The starting design is a 116-residue nanobody with no reliably predicted pose on its target, a BLUF domain-containing protein from Pseudomonadota. Every structure and binding outcome here comes from computation, not measurement.

Target: MDMSDLACWMYISRATILREDADQAIDAIVAVSRPRNAALQITGALVFSGDSFAQAIEGPAEAVAELRALIARDMRHAELMTVADGEQSSRDFASWSLAYSGTAHFVAREIERIRAAIHSEPYHSQRDLRRLLGELSS

Starting nanobody: EVKLVESGGGLVQPGGSLRLSCAASGSNSNFLEWGWYRQTPGKQRDLVADISIFGFPDYGDSVKGRFTISRDNTKNTVYLQMNSLKPEDTAVYYCYGEDFSGQTYWGQGTQVTVSS

Backbone model:
């Protein structure tokens, strides 16, 4: 029980949002998430590819666990797959942001490649998702 | 309006080399994916090479080890160095880019012919 426990959780999920509602739904997510995550000392990045969400959250372990539970029951996505979780020695993100929202084939293709390899190559999937989120957020 | 302009195609003997260039006019070099496809008559367009905004290249199986892709963001240009060319490399080579909005851009194509 370390007073400095920094936890992370990364996931990929499939969006259940209709394409015509996507802009409005993403705006609503960001409007709630940005102030809540700042108050909870959560940093990270969210990506929306039109068909999928991918996210990393990092922060105090209890806050990460609470937010993870909220995300897991959110009806705006399904088929949630954890890519990485656990303790982390330092933050990868300065704040929480929507790093990408769009329909570029490159982003969708990277997410699908990572999703397909979660179980067979878990270390590579974790590294690749962290890299994708980091590069899109910078 | 973004336009992609290829140059460097031509006729070369087997075993020779060519360097293709593709310049983006009217924009900066912020493509998420930028590279080259090729097409022979009667066949589907095949990936030759691309390079992501992260700087990592990807190559089609038939050109791996012989072709090298690079990008120069200060010149808004992507390059394809083609070495050890074979008759099978004969095709029209198209520059291709995808921006952050998902909009795609294609060049008009440049002919590469490898024959003795």
């Amino acid at each position: 029980m370390d007073m400095s426990d920094l936890a992370c959780w990364m996931y990929i999920s499939r969006a259940t949002i209709l394409r015509e509602d996507a802009d409005q739904a993403i705006d609503a997510i960001v409007a709630v998430s940005r102030p809540r995550n700042a108050a909870l000392q959560i940093t990270g990045a969210l990506v929306f590819s039109g068909d999928s969400f991918a996210q990393a959250i990092e922060g105090p372990a209890e806050a990460v666990a609470e937010l993870r539970a909220l995300i897991a029951r959110d009806m705006r996505h399904a088929e949630l797959m954890t890519v990485a979780d656990g303790e982390q020695s330092s933050r990868d993100f300065a704040s929480w942001s929507l790093a990408y929202s769009g329909t570029a084939h490159f982003v969708a293709r990277e997410i699908e490649r990572i999703r397909a390899a979660i179980h067979s190559e878990p270390y590579h999937s974790q590294r690749d998702l962290r890299r994708l989120l980091g590069e899109l957020s910078s | 309006e973004v336009k992609l302009v290829e140059s460097g195609g031509g006729l070369v003997q087997p075993g020779g080399s060519l360097r293709l260039s593709c310049a983006a006019s009217g924009s900066n070099s912020n493509f998420l994916e930028w590279g080259w496809y090729r097409q022979t008559p009667g066949k589907q367009r095949d990936l030759v090479a691309d390079i992501s905004i992260f700087g990592f290249p990807d190559y089609g199986d038939s050109v791996k080890g012989r072709f090298t892709i690079s990008r120069d963001n200060t010149k808004n240009t992507v390059y394809l160095q083609m070495n050890s060319l074979k008759p099978e490399d004969t095709a029209v080579y198209y520059c291709y880019g995808e921006d952050f909005s998902g909009q795609t851009y294609w060049g008009q194509g440049t002919q590469v012919t490898v024959s003795s």

Numbering is sequential along each chain, without an antibody scheme. Changes are always in the nanobody, and each variant is built on the best design so far, called the template.

## Variant 1: D99->Y

Compared with the template, the binder carrying D99->Y shows a predicted loss of affinity. This CDR3 change trades a negative charge for an aromatic ring, but neither design docks convincingly, so contacts can't explain the loss.

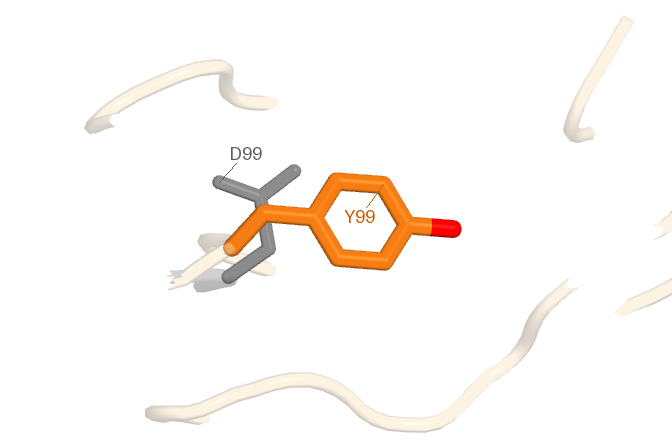
D99->Y, with the old side chain gray and the new one orange; target residues, blue in these close-ups, are too distant to appear here. These views use one predicted model apiece and draw its polar contacts as dashes; the text goes by what most predictions agree on, which may be fewer bonds.

## Variant 2: F56->Q and E98->Y

If F56->Q and E98->Y are made, binding is predicted to be poorer. CDR2 loses a ring and CDR3 gains one. The pose remains uncertain, and neither change can be singled out.

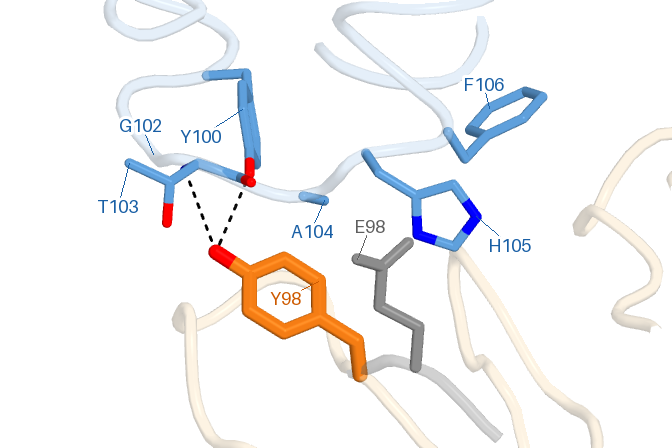
E98->Y with target Y100, T103, A104, H105 and F106.

## Variant 3: S52->W and G102->A

For the S52->W, G102->A variant, the modelled interface binds worse. Both changes add bulk, in CDR2 and CDR3 respectively, and there is still no dependable pose to interpret. The starting design remains the template.

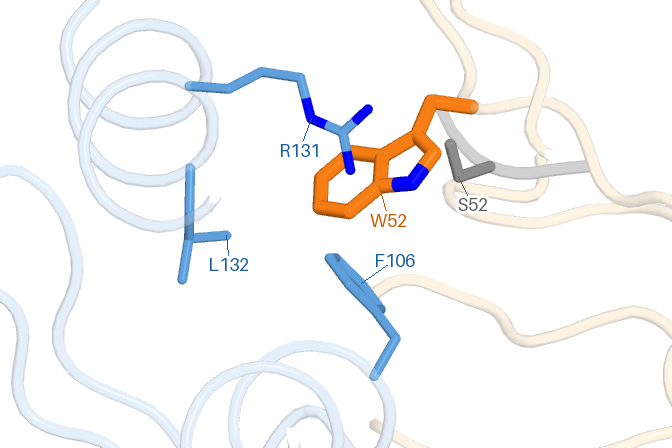
S52->W with target F106, R131 and L132.

## Variant 4: F56->Y and P57->I

Versus the template, F56->Y with P57->I is predicted to bind better. A defined pose appears, with the binder's Y56 in CDR2 resting against target F106, E110 and R131. Tyrosine plausibly suits this mixed surface, offering a ring to the phenylalanine and a hydroxyl to the charged surroundings.

I57 makes no consistent contact, though replacing proline may free the backbone, so the credit can't be divided. Both changes are carried forward.

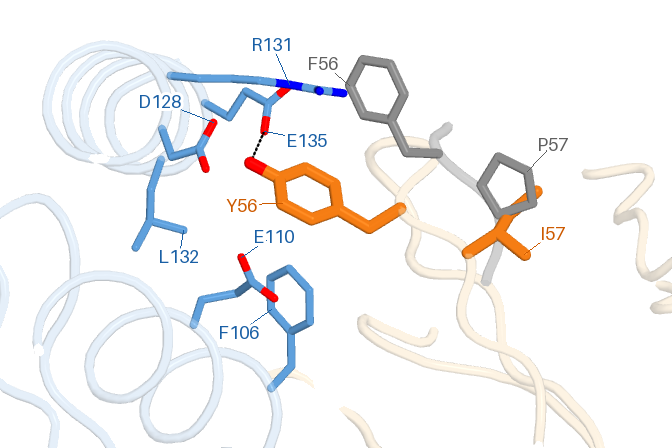
F56->Y and P57->I with target residues including F106, E110, R131 and E135.

## Variant 5: S52->F and G102->Y

Relative to the template, the binder carrying S52->F and G102->Y shows a large predicted loss of affinity. In the template, S52 lies against target F106, and the binder's G102 just brushes target T103 and A104. With rings at both positions the pose becomes unreliable, perhaps because one or both have no room.

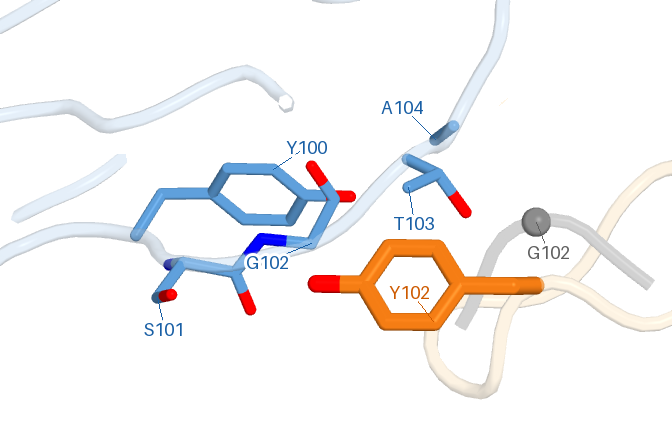
G102->Y, laid onto the earlier pose, with target Y100 through A104.

## Variant 6: F54->W and S101->N

With F54->W and S101->N, binding is expected to be poorer. The binder's F54 in CDR2 sits against target F106, E135 and L136 and forms a backbone hydrogen bond with R131, while its S101 in CDR3 forms one with target T103. The variant has no settled pose. Either larger side chain could be disturbing the fit.

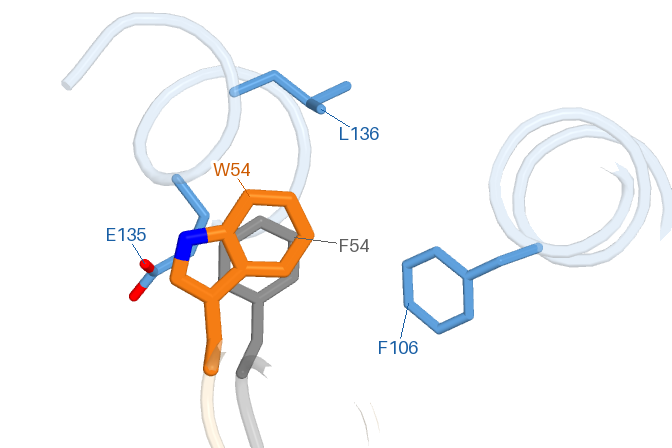
F54->W with target F106, E135 and L136.

## Variant 7: L32->Y and D99->G

The L32->Y, D99->G variant is modelled as binding far worse. The binder's L32 in CDR1 makes a hydrophobic contact with target F106, and D99 only grazes target A104. Afterward, no clear pose remains. Tyrosine may crowd F106, or glycine may loosen CDR3; this pair can't tell us which.

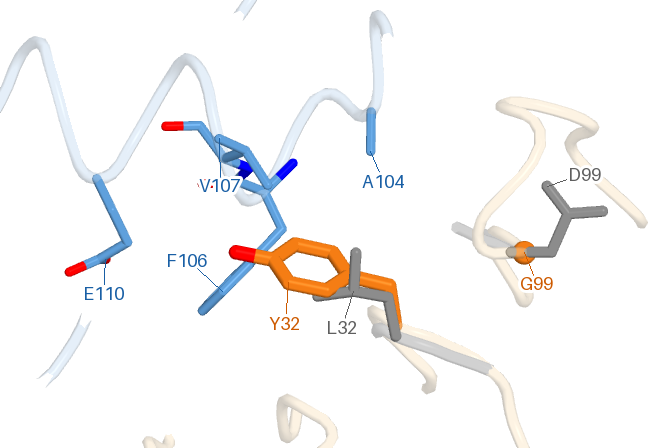
L32->Y and D99->G, laid onto the earlier pose, with target A104, F106, V107 and E110.

## Variant 8: D58->F

Against the template, D58->F is predicted to bind far better. The aspartate in CDR2 has no stable contact, whereas F58 lies against target R109. An aromatic face suits arginine, which can stack its flat, charged end on a ring.

The pose also shifts, so the gain may not all be local. The binder's L32 reaches target Y100, and E33 gains contact with A104 and a hydrogen bond to the H105 backbone. The E33 salt bridge to R109 is lost, as are the F54 and E98 hydrogen bonds involving R131 and H105, respectively. F58 joins the template.

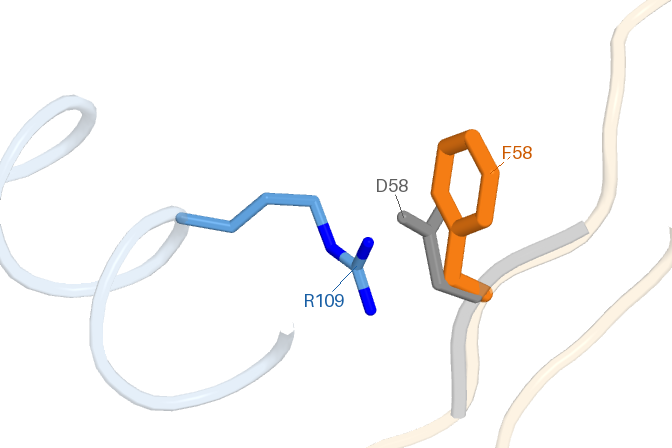
D58->F with target R109, the old binder laid onto the new pose.

## Variant 9: S52->I

Compared with the template, the binder carrying S52->I shows a steep drop in predicted affinity. Serine fits against target F106, but with isoleucine the pose is no longer dependable. A greasy side chain looks sensible beside a ring, yet this spot appears too tight for a branched one.

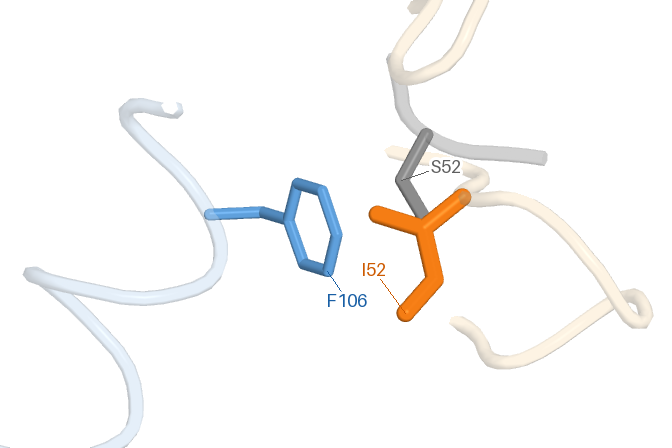
S52->I with target F106.

## Variant 10: S52->Y

If S52->Y is made, binding is predicted to be much poorer. Tyrosine keeps a hydroxyl but moves it to the end of a large ring, and the pose that held serine against target F106 gives way to an uncertain one. Size again seems the likely problem.

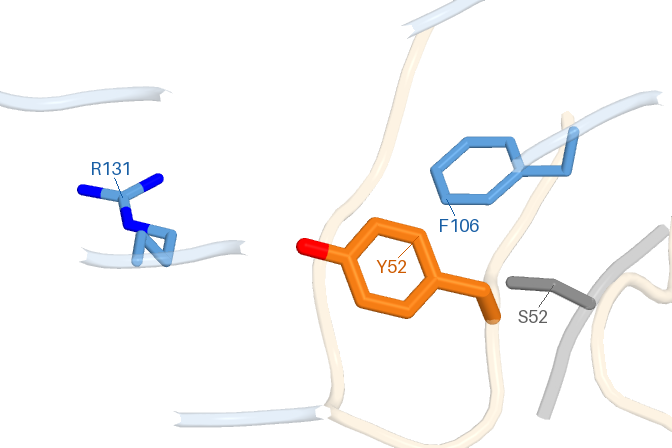
S52->Y with target F106 and R131.

## Variant 11: E33->Y

For the E33->Y variant, the computed interface binds far worse. The binder's E33 in CDR1 nestles against target A104, H105 and F106 and hydrogen bonds to the backbone of the last two. A carboxylate suits the exposed backbone NH groups typical of a helix's start. Tyrosine probably can't reproduce that grip, and no reliable pose emerges.

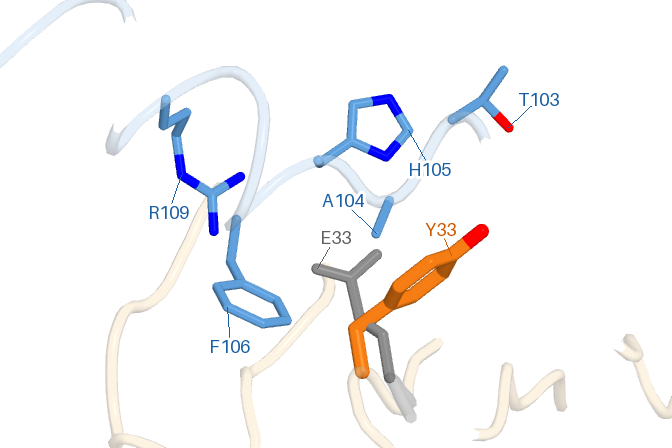
E33->Y with target A104, H105, F106 and R109.

## Variant 12: E98->L

Versus the template, E98->L is expected to bind better. The glutamate in CDR3 hydrogen bonds to target Y100 and T103 and to the backbone of T103 and A104. Leucine retains only the packing against A104. Elsewhere, the binder's E33 regains its salt bridge to target R109, while Y37 and L47 lose their contacts with H105.

Those hydrogen bonds may not have repaid the cost of taking a charge out of water, and the restored salt bridge may help too. L98 is carried forward.

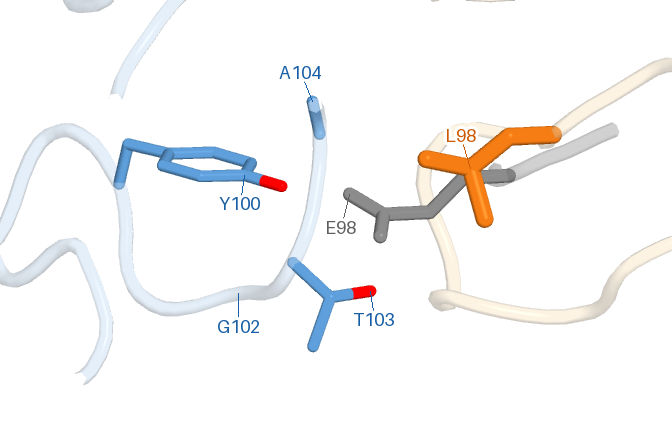
E98->L with target Y100, G102, T103 and A104.

## Variant 13: D50->Y and Y56->N

Relative to the template, the binder carrying D50->Y and Y56->N shows a large predicted loss of affinity. In CDR2, D50 gives up a salt bridge to target R109, and Y50 lies against H105 and F106 instead. The binder's Y56 spans target F106, E110, L132 and E135 and hydrogen bonds to E135, whereas the shorter N56 reaches only F106.

The E33 salt bridge to R109 also goes, although the binder's Y37 and L47 return to H105. Lost charge pairing and lost aromatic coverage could both contribute.

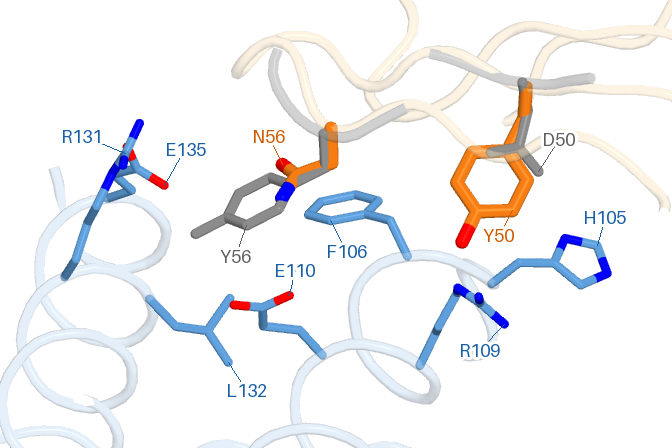
D50->Y and Y56->N with target residues including H105, F106, R109 and E135.

## Variant 14: S52->F and F58->Y

With S52->F and F58->Y, binding is expected to be much poorer. The template holds S52 against target F106 and F58 against R109, but the variant has no trustworthy pose. The earlier single changes at 52 make that position the main suspect.

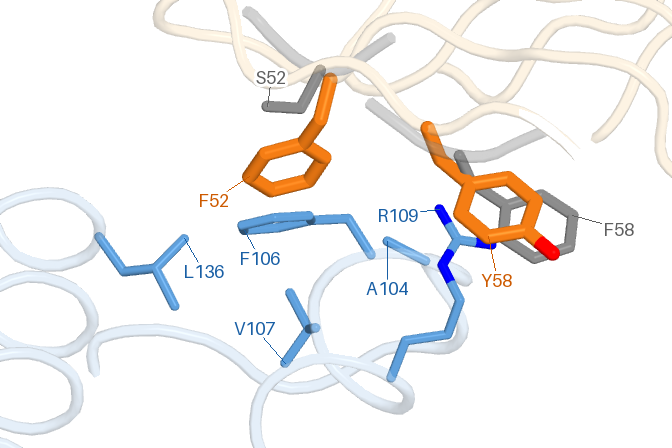
S52->F and F58->Y with target residues including F106 and R109.

## Variant 15: F58->Y and F100->R

The F58->Y, F100->R variant is modelled as binding about the same. Y58 rests on target R109 just as phenylalanine does, which suggests either ring works and points further toward S52->F in the previous variant. The binder's F100 in CDR3 has no lasting contact, while R100 hydrogen bonds to the backbone of target A99 and L136. With no net gain, the template is unchanged.

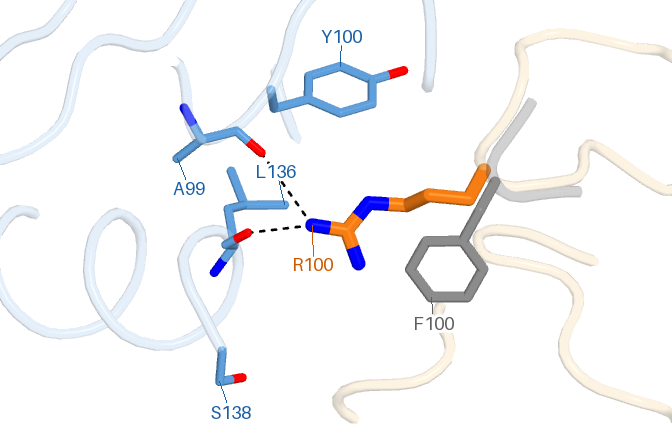
F100->R with target A99, Y100, L136 and S138.

## Variant 16: E33->Y

Against the template, which now contains L98, E33->Y is predicted to bind far worse. The glutamate hydrogen bonds to the target's H105 side chain and the H105 and F106 backbone, and pairs with R109. Y33 docks in a different pose, touching target F106, R109 and E110 and hydrogen bonding to the last two. These contacts apparently can't replace the anchor at the start of the helix.

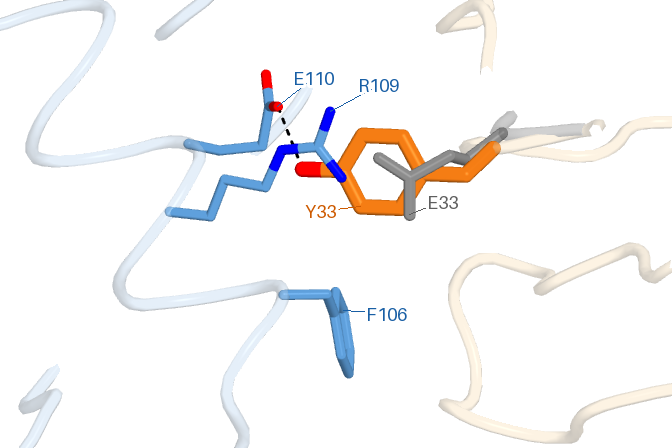
E33->Y with target F106, R109 and E110, the old binder laid onto the new pose.

## Variant 17: L32->F and L98->I

Compared with the template, the binder carrying L32->F and L98->I shows a predicted loss of affinity. F32 keeps leucine's contacts with target Y100 and F106 and adds A104, V107 and L136, while I98 stays on A104. The binder's Y37, L47 and Y96 gain contacts with target H105, but the E33 salt bridge to R109 disappears. That may outweigh the extra packing, though neither change is tested alone.

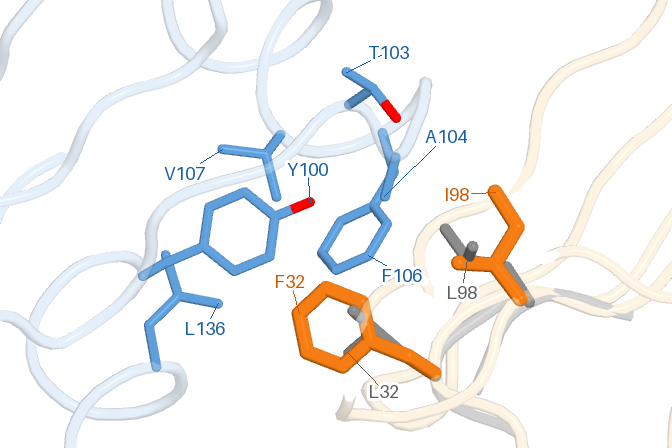
L32->F and L98->I with target Y100, A104, F106, V107 and L136.

## What the target wants

The best design is variant 12, carrying F56->Y, P57->I, D58->F and E98->L. It is predicted to bind far better than the start, with a confidently modelled interface.

Final nanobody: EVKLVESGGGLVQPGGSLRLSCAASGSNSNFLEWGWYRQTPGKQRDLVADISIFGYIFYGDSVKGRFTISRDNTKNTVYLQMNSLKPEDTAVYYCYGLDFSGQTYWGQGTQVTVSS

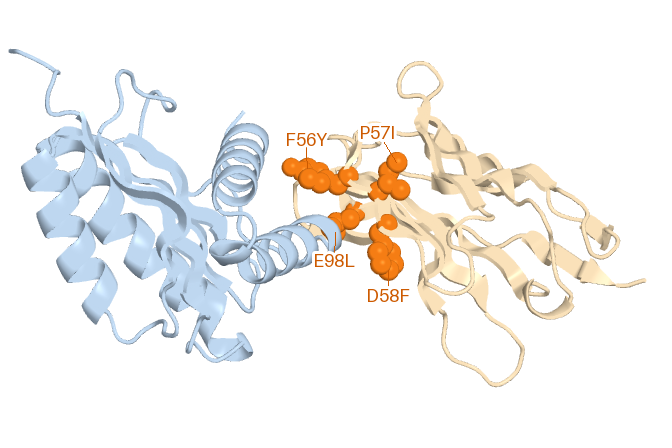
The final complex, with the target pale blue, the binder pale orange and the changed side chains as orange spheres.

The predictions favor surrounding target F106 with the binder's L32, a small serine at 52, and aromatics at 54 and 56. Y56 also extends to target E110, L132 and E135. Around target R109, they favor a ring at binder position 58 and acids at 33 and 50, with E33 also gripping the backbone of target H105 and F106. The binder's Y96 adds a hydrogen bond to H105, and leucine is preferred over glutamate at 98, beside target A104.

They argue most clearly against enlarging S52 or replacing E33 with tyrosine. Larger rings at 32 and 54, and giving up D50 or Y56, also fare poorly, but only as parts of paired changes. On this surface, extra contacts alone don't ensure better predicted binding.